A helical protein surface poses a mixed chemical problem. Charged and nonpolar side chains lie close together, and a binder must bury the nonpolar ones without leaving polar groups stripped of water and unpaired. Here the target is a DUF465 domain-containing protein from Shimwellia, and the binder is a nanobody with three variable loops, CDR1 to CDR3.

Target sequence: MFPDLNHLIPELKDANPRFRALFTRHQNLDREITDLEYIDGRGPCDKDKVAAMKREKLKIKDELYQIMRHAARQPQH

Starting nanobody: EVQLVESGGGVVQPGGSLRLSCVASRIDFWLFSVAWYRQTPGNQRDWLATILSGGSTLYADSVKGRFTVSRDNAKNTVYLQMNSLRPEDTALYYCRDNDSDYWGQGTLVTVSS

Every structure and binding outcome here is computed, not measured. Residues are numbered sequentially along each chain, not by an antibody scheme. Mutations are always in the binder, and each design is made from the best so far, the incumbent.

## Design 1: CDR2 and CDR3

Y59->F + D97->N + D99->F removes a hydroxyl and two negative charges. The starting nanobody cannot be placed reliably on the target, so its contacts are unknown. Following these mutations, the complex is predicted to be less stable. The variant's placement is also uncertain, leaving no contacts to explain the result.

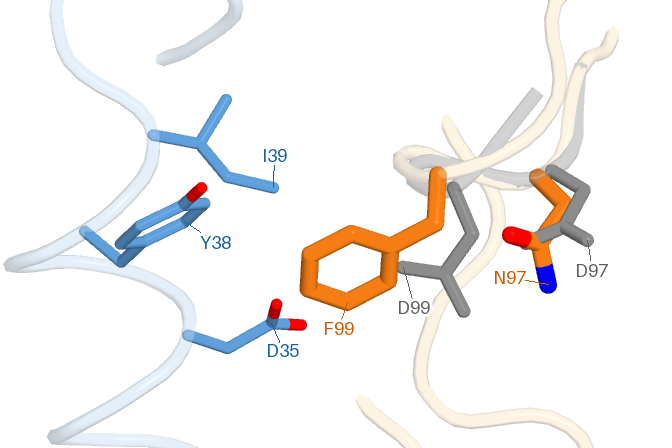
D99->F and D97->N near target D35, Y38 and I39, with the old binder laid onto the new pose (old side chains gray, new ones orange, target residues blue). The close-ups each come from a single predicted structure, whose polar contacts are dashed; the text follows the consensus of the predictions, so the two can differ.

## Design 2: Two tyrosines

S33->Y + L52->Y puts large aromatic side chains at positions with no known partners. The modeled complex suggests that this loosens binding. No dependable arrangement emerges to show why, and the starting sequence remains the incumbent.

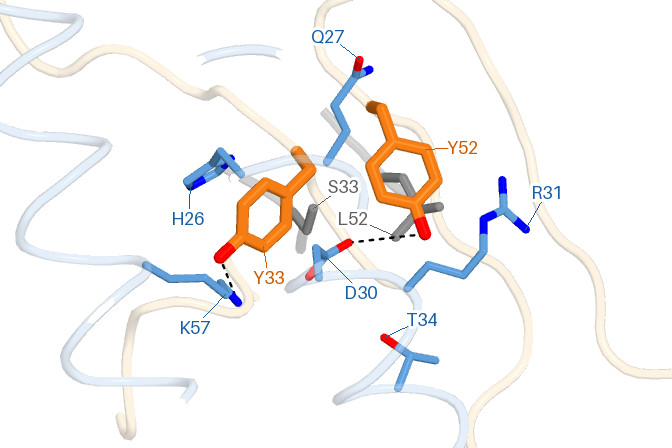
L52->Y and S33->Y near target H26, D30, R31 and T34.

## Design 3: An amide and a ring

D28->N + L58->F neutralizes a CDR1 charge and enlarges a CDR2 side chain, again with no known contacts. Versus the incumbent, this variant is predicted to be about as good a binder. Its position stays unresolved, and neither mutation is kept.

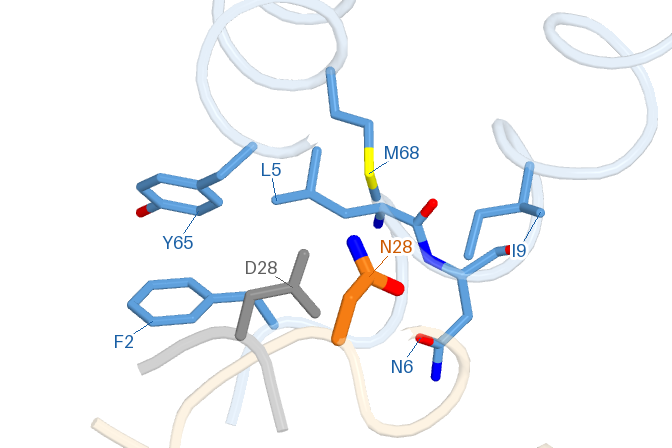
D28->N near target F2, N6 and Y65.

## Design 4: Along CDR2

T50->I + L52->M + L58->R replaces three residues whose partners are undefined. Together, they greatly improve predicted affinity.

The binder now has a defined position. Its I50, M52 and R58 all rest against target T34, while M52 also reaches target D30 and R31, and R58 forms a salt bridge with target D35. Nonpolar packing beside a complementary charge plausibly anchors the loop, although no single mutation can be credited. All three carry forward.

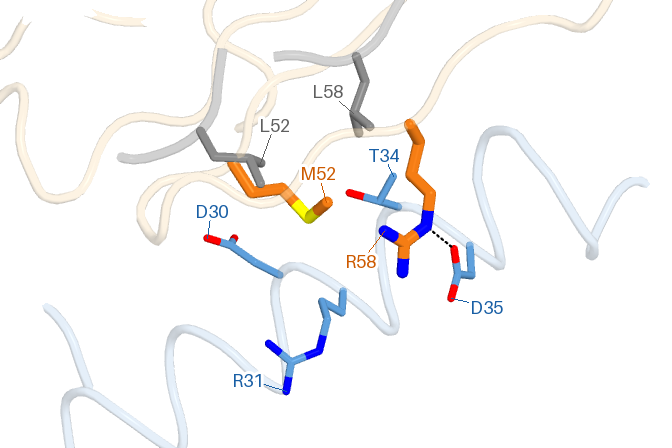
L52->M and L58->R with target D30, R31, T34 and D35.

## Design 5: Positions 28 and 52

D28->E + M52->L lengthens an aspartate that touches target F2 and replaces the methionine lying across target D30, R31 and T34. Predicted binding afterward is weaker.

Binder E28 only grazes target Y65, and L52 misses target D30. Despite some new packing elsewhere, binder N98 loses its hydrogen bonds to target E37 and K54. Flexible methionine may fit better than branched leucine, but either mutation could be responsible. Both are dropped.

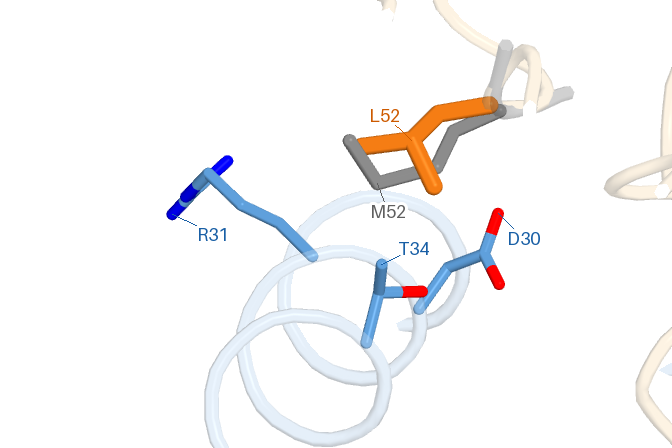
M52->L with target D30, R31 and T34.

## Design 6: Position 31

L31->F enlarges a leucine that sits against target F23, H26, K61 and L64. If we introduce it, we can expect tighter binding.

The phenylalanine keeps those neighbors, reaches target I9 and M68, and gains a backbone hydrogen bond to H26. Elsewhere, binder R96 forms a salt bridge with target E37. The ring probably fills this largely hydrophobic patch more completely than leucine does. F31 joins the incumbent.

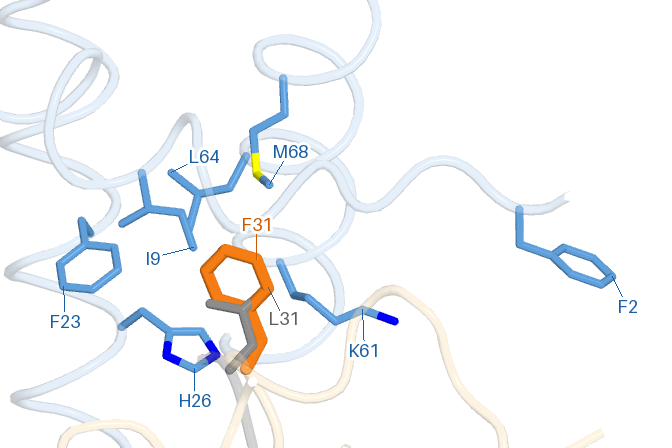
L31->F among target I9, F23, H26, K61, L64 and M68.

## Design 7: Positions 53 and 54

S53->A + G54->R changes a serine that hydrogen-bonds to target D30 through both side chain and backbone, and a glycine that brushes target Q27. Following these mutations, the modeled complex is far less stable.

A53 keeps only the backbone bond. R54 contacts target Q27 but sits near positively charged target R31, and the binder's framework loses its packing against target Y38 and I39. The missing hydroxyl, charge repulsion and loss of glycine's flexibility could each contribute. The incumbent stands.

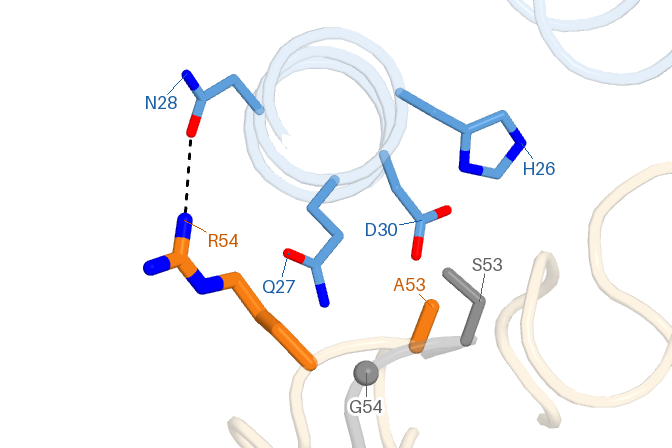
S53->A and G54->R with target H26, Q27, N28 and D30.

## Design 8: Arginine at 98

N98->R replaces a CDR3 asparagine that hydrogen-bonds to target E37 and Y38, leans on Y38, and makes a backbone hydrogen bond with target K54. The model suggests that this loosens binding.

R98 forms a salt bridge with target D30 and a hydrogen bond with T34, but gives up the asparagine's bonds and approaches positively charged target K57. Binder F31 also loses touch with target H26. The new interactions apparently do not repay these costs, and N98 stays.

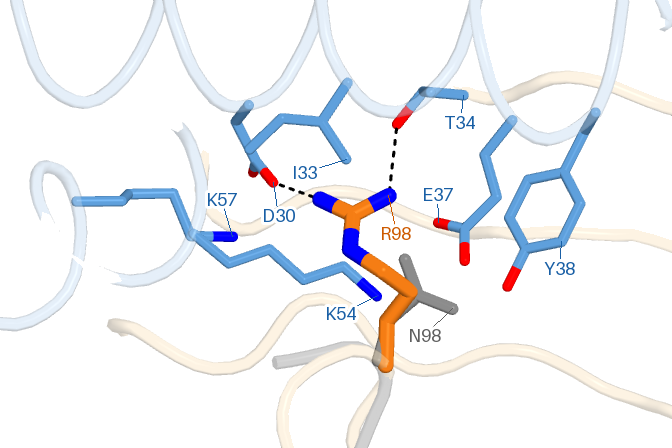
N98->R with target D30, T34, E37, Y38 and K57.

## Design 9: All three loops

W30->Y + R58->G + N98->E alters the tryptophan against target N6 and I9, the arginine paired with target D35, and the asparagine bonded to target E37 and Y38. Versus the incumbent, this variant is predicted to be much the weaker binder.

It can no longer be placed reliably and is discarded. Deleting a salt bridge and putting an acid near target E37 are plausible causes, though they cannot be separated.

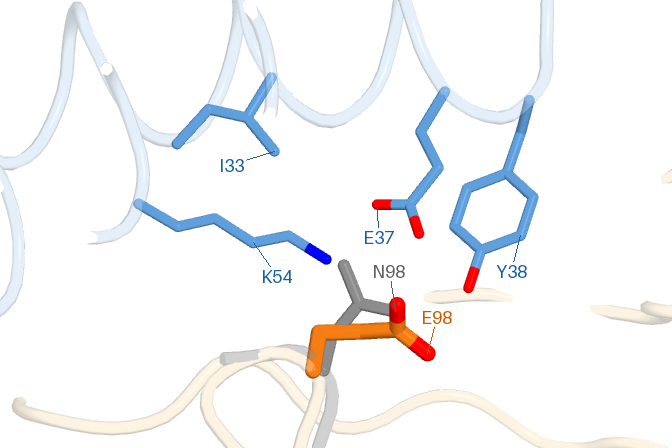
N98->E near target E37, Y38 and K54, with the variant laid onto the earlier design's pose.

## Design 10: Asparagine at 99

D99->N neutralizes an aspartate that forms a salt bridge with target K57 but also lies near acidic target D30. The mutation leaves predicted affinity about as it is.

N99 hydrogen-bonds to target K57, so lost attraction and relieved repulsion may roughly cancel. The incumbent keeps D99.

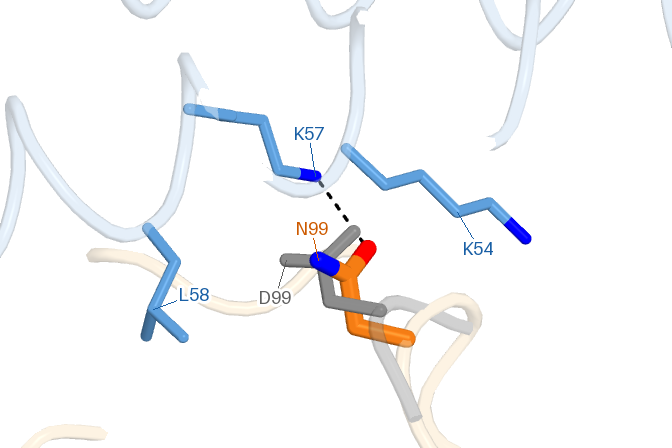
D99->N with target K54, K57 and L58.

## Design 11: Isoleucine at 98

N98->I puts a branched hydrocarbon in place of the amide bonded to target E37 and Y38. Computed binding after this change is weaker.

I98 only skims target D30, T34 and Y38, and binder I50 and R58 lose some packing. Since arginine also gives up the original hydrogen bonds, the position seems to favor asparagine's particular polar geometry. N98 remains.

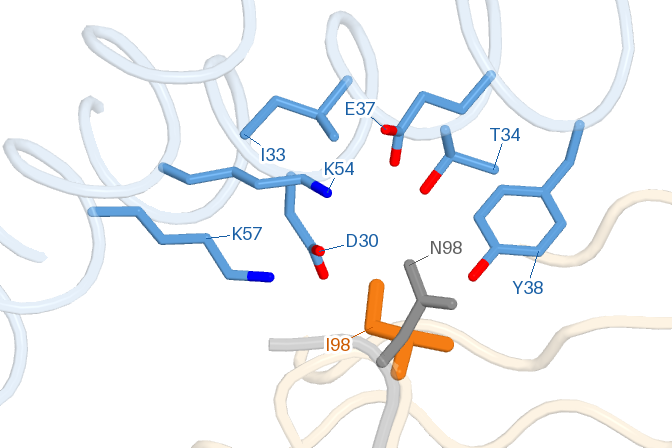
N98->I with target D30, T34, E37 and Y38.

## Design 12: Position 26

R26->D reverses a positive charge that lies near target K61. If we introduce it, we can expect essentially steady binding.

The repulsion disappears, but D26 finds no lasting partner, which suggests a peripheral position. The binder also loses F31's backbone bond to target H26 and R96's salt bridge to target E37, so neither appears indispensable. The incumbent is unchanged.

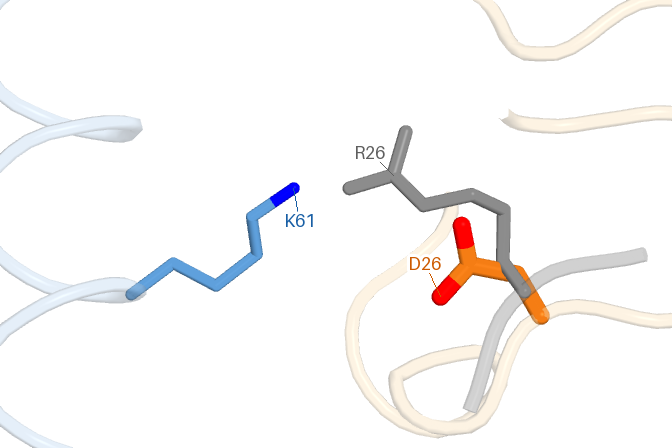
R26->D near target K61.

## Design 13: Tryptophan at 99

D99->W exchanges the salt-bridge partner of target K57 for a bulky ring system. Following this mutation, the predicted complex is less stable.

W99 lies against target K54 and K57 without a polar bond, while binder Y37 and R58 lose their packing against target Y38 and T34, respectively. Because asparagine is tolerated here, bulk or lost hydrogen bonding is a likelier cause than lost charge. D99 stays.

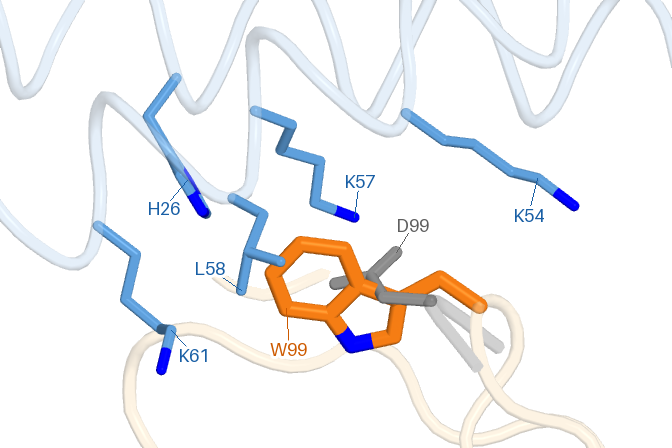
D99->W with target K54, K57, L58 and K61.

## Design 14: Positions 30 and 100

W30->F + S100->L shrinks the ring against target N6 and I9 and replaces a serine with no persistent target contact. The modeled complex suggests that this tightens binding greatly.

F30 keeps the tryptophan's partners, and L100 meets target L58. The added leucine contact is an attractive explanation, but the smaller ring may also fit better, and neither is tested alone. Both enter the incumbent.

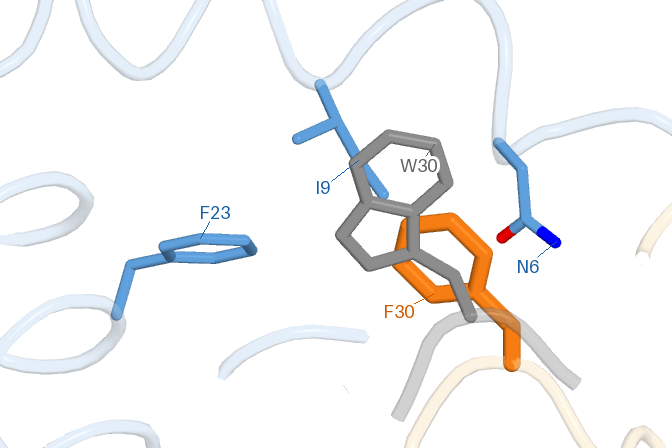
W30->F with target N6, I9 and F23.

## Design 15: Positions 98 and 99

N98->H + D99->G changes neighbors that together engage target E37, Y38, K54 and K57. Versus the incumbent, the variant is predicted to be a far weaker binder.

H98 touches target I33 and Y38 and still hydrogen-bonds to E37, but no longer to Y38 or K54. G99 holds no contact, and binder S33 and R96 lose polar interactions too. The surrounding network seems to unravel, perhaps helped by glycine's flexibility. Neither mutation is kept.

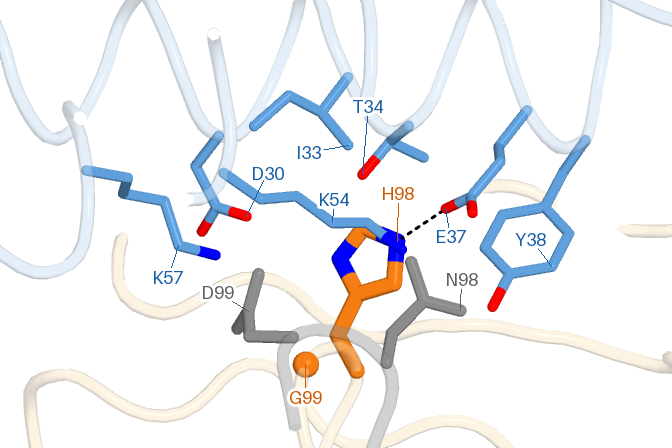
N98->H and D99->G with target I33, E37, Y38, K54 and K57.

## Design 16: Positions 53, 54 and 98

S53->A + G54->D + N98->R alters the serine bonded to target D30, the glycine grazing target Q27 and D30, and the asparagine bonded to target E37, Y38 and K54. This combination sharply weakens predicted affinity.

New salt bridges join D54 to target R31, and R98 to target D30 and E37. However, the serine's side-chain bond is gone, R98 sits near positive target K54 and K57, and framework packing is lost. Extra salt bridges apparently cannot compensate for a disturbed fit. The incumbent stands.

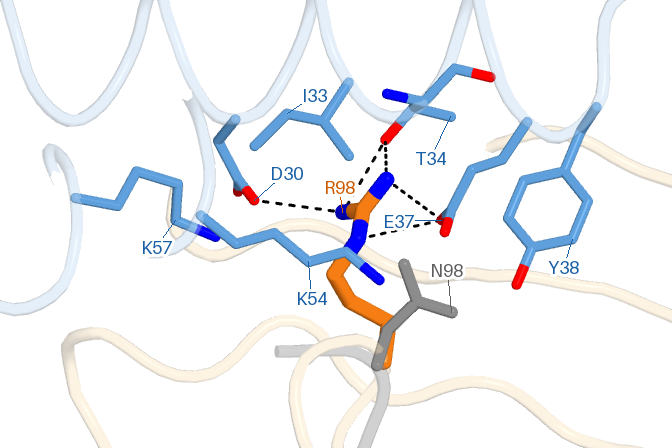
N98->R with target D30, E37, K54 and K57.

## Design 17: Position 50

I50->W enlarges a side chain nestled against target T34 and Y38. Modeled binding afterward is much weaker.

W50 additionally reaches target I33 and E37, but binder W47 loses target I39, and binder N98 loses its bond to target E37 and its packing against Y38. The large ring probably crowds its neighbors out of place. I50 is retained.

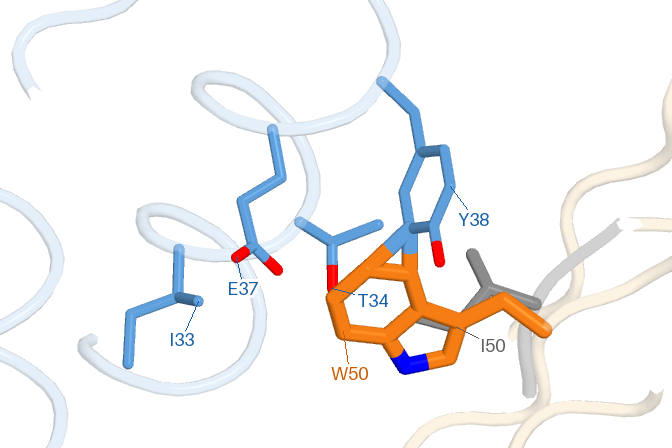
I50->W with target I33, T34, E37 and Y38.

## Design 18: Positions 31, 32 and 52

F31->N + F32->A + M52->N replaces the ring in the hydrophobic patch, the ring against target L58 and K61, and the methionine over target D30 and T34. If we introduce these, we can expect far looser binding.

N31 and A32 make no lasting contact, and N52 keeps only target D30. Binder F30 shifts toward target H26 and K61, and framework packing disappears. Reduced nonpolar burial is the likely cause, though each mutation's share is unknown. None is kept.

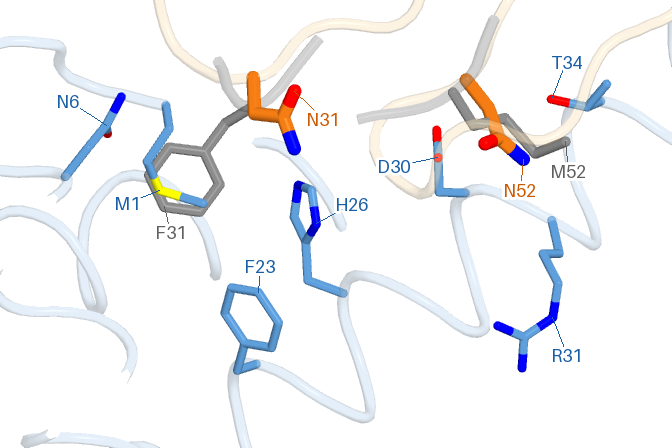
F31->N and M52->N with target F23, H26, D30 and T34.

## What the target wants

The best overall is design 14, predicted to bind far better than the start, with a confidently modeled interface. It carries W30->F + L31->F + T50->I + L52->M + L58->R + S100->L.

Final nanobody: EVQLVESGGGVVQPGGSLRLSCVASRIDFFFFSVAWYRQTPGNQRDWLAIIMSGGSTRYADSVKGRFTVSRDNAKNTVYLQMNSLRPEDTALYYCRDNDLDYWGQGTLVTVSS

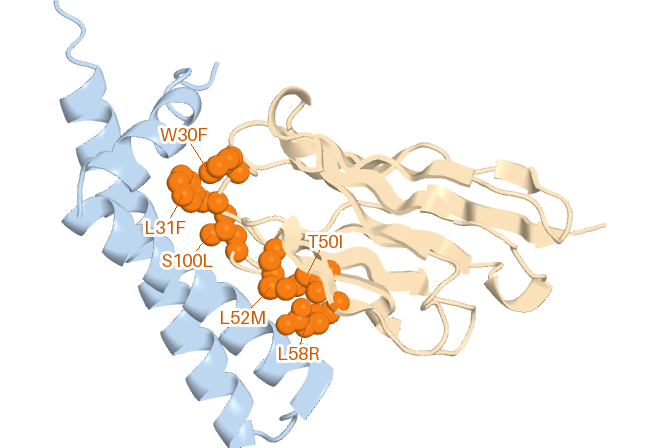
The final complex, with the target pale blue, the binder pale orange and side chains that differ from the start as orange spheres.

The predictions favor aromatic CDR1 residues against the target's hydrophobic surface. The clearest case is binder F31, which covers target I9, F23, L64, Y65 and M68. Binder F30 and F32 flank it, and L100 extends the nonpolar contact at target L58.

Around target T34, Y38 and I39, they favor medium-sized nonpolar side chains at binder positions 50 and 52, supported by framework Y37 and W47. Nearby, binder R58 supplies a positive charge for target D35, and S53 a hydroxyl for target D30. Most of the evidence for these choices comes from combined mutations.

In CDR3, they favor compact polar side chains: asparagine at 98 for target E37, Y38 and K54, and aspartate or asparagine at 99 for target K57.

They disfavor tryptophan at binder position 50 or 99, arginine or isoleucine at 98, alanine at 53 combined with either charge at 54, and stripping the nonpolar side chains from 31, 32 and 52 together. A new contact is generally predicted to be a poor trade when it displaces the packing and hydrogen bonds around it.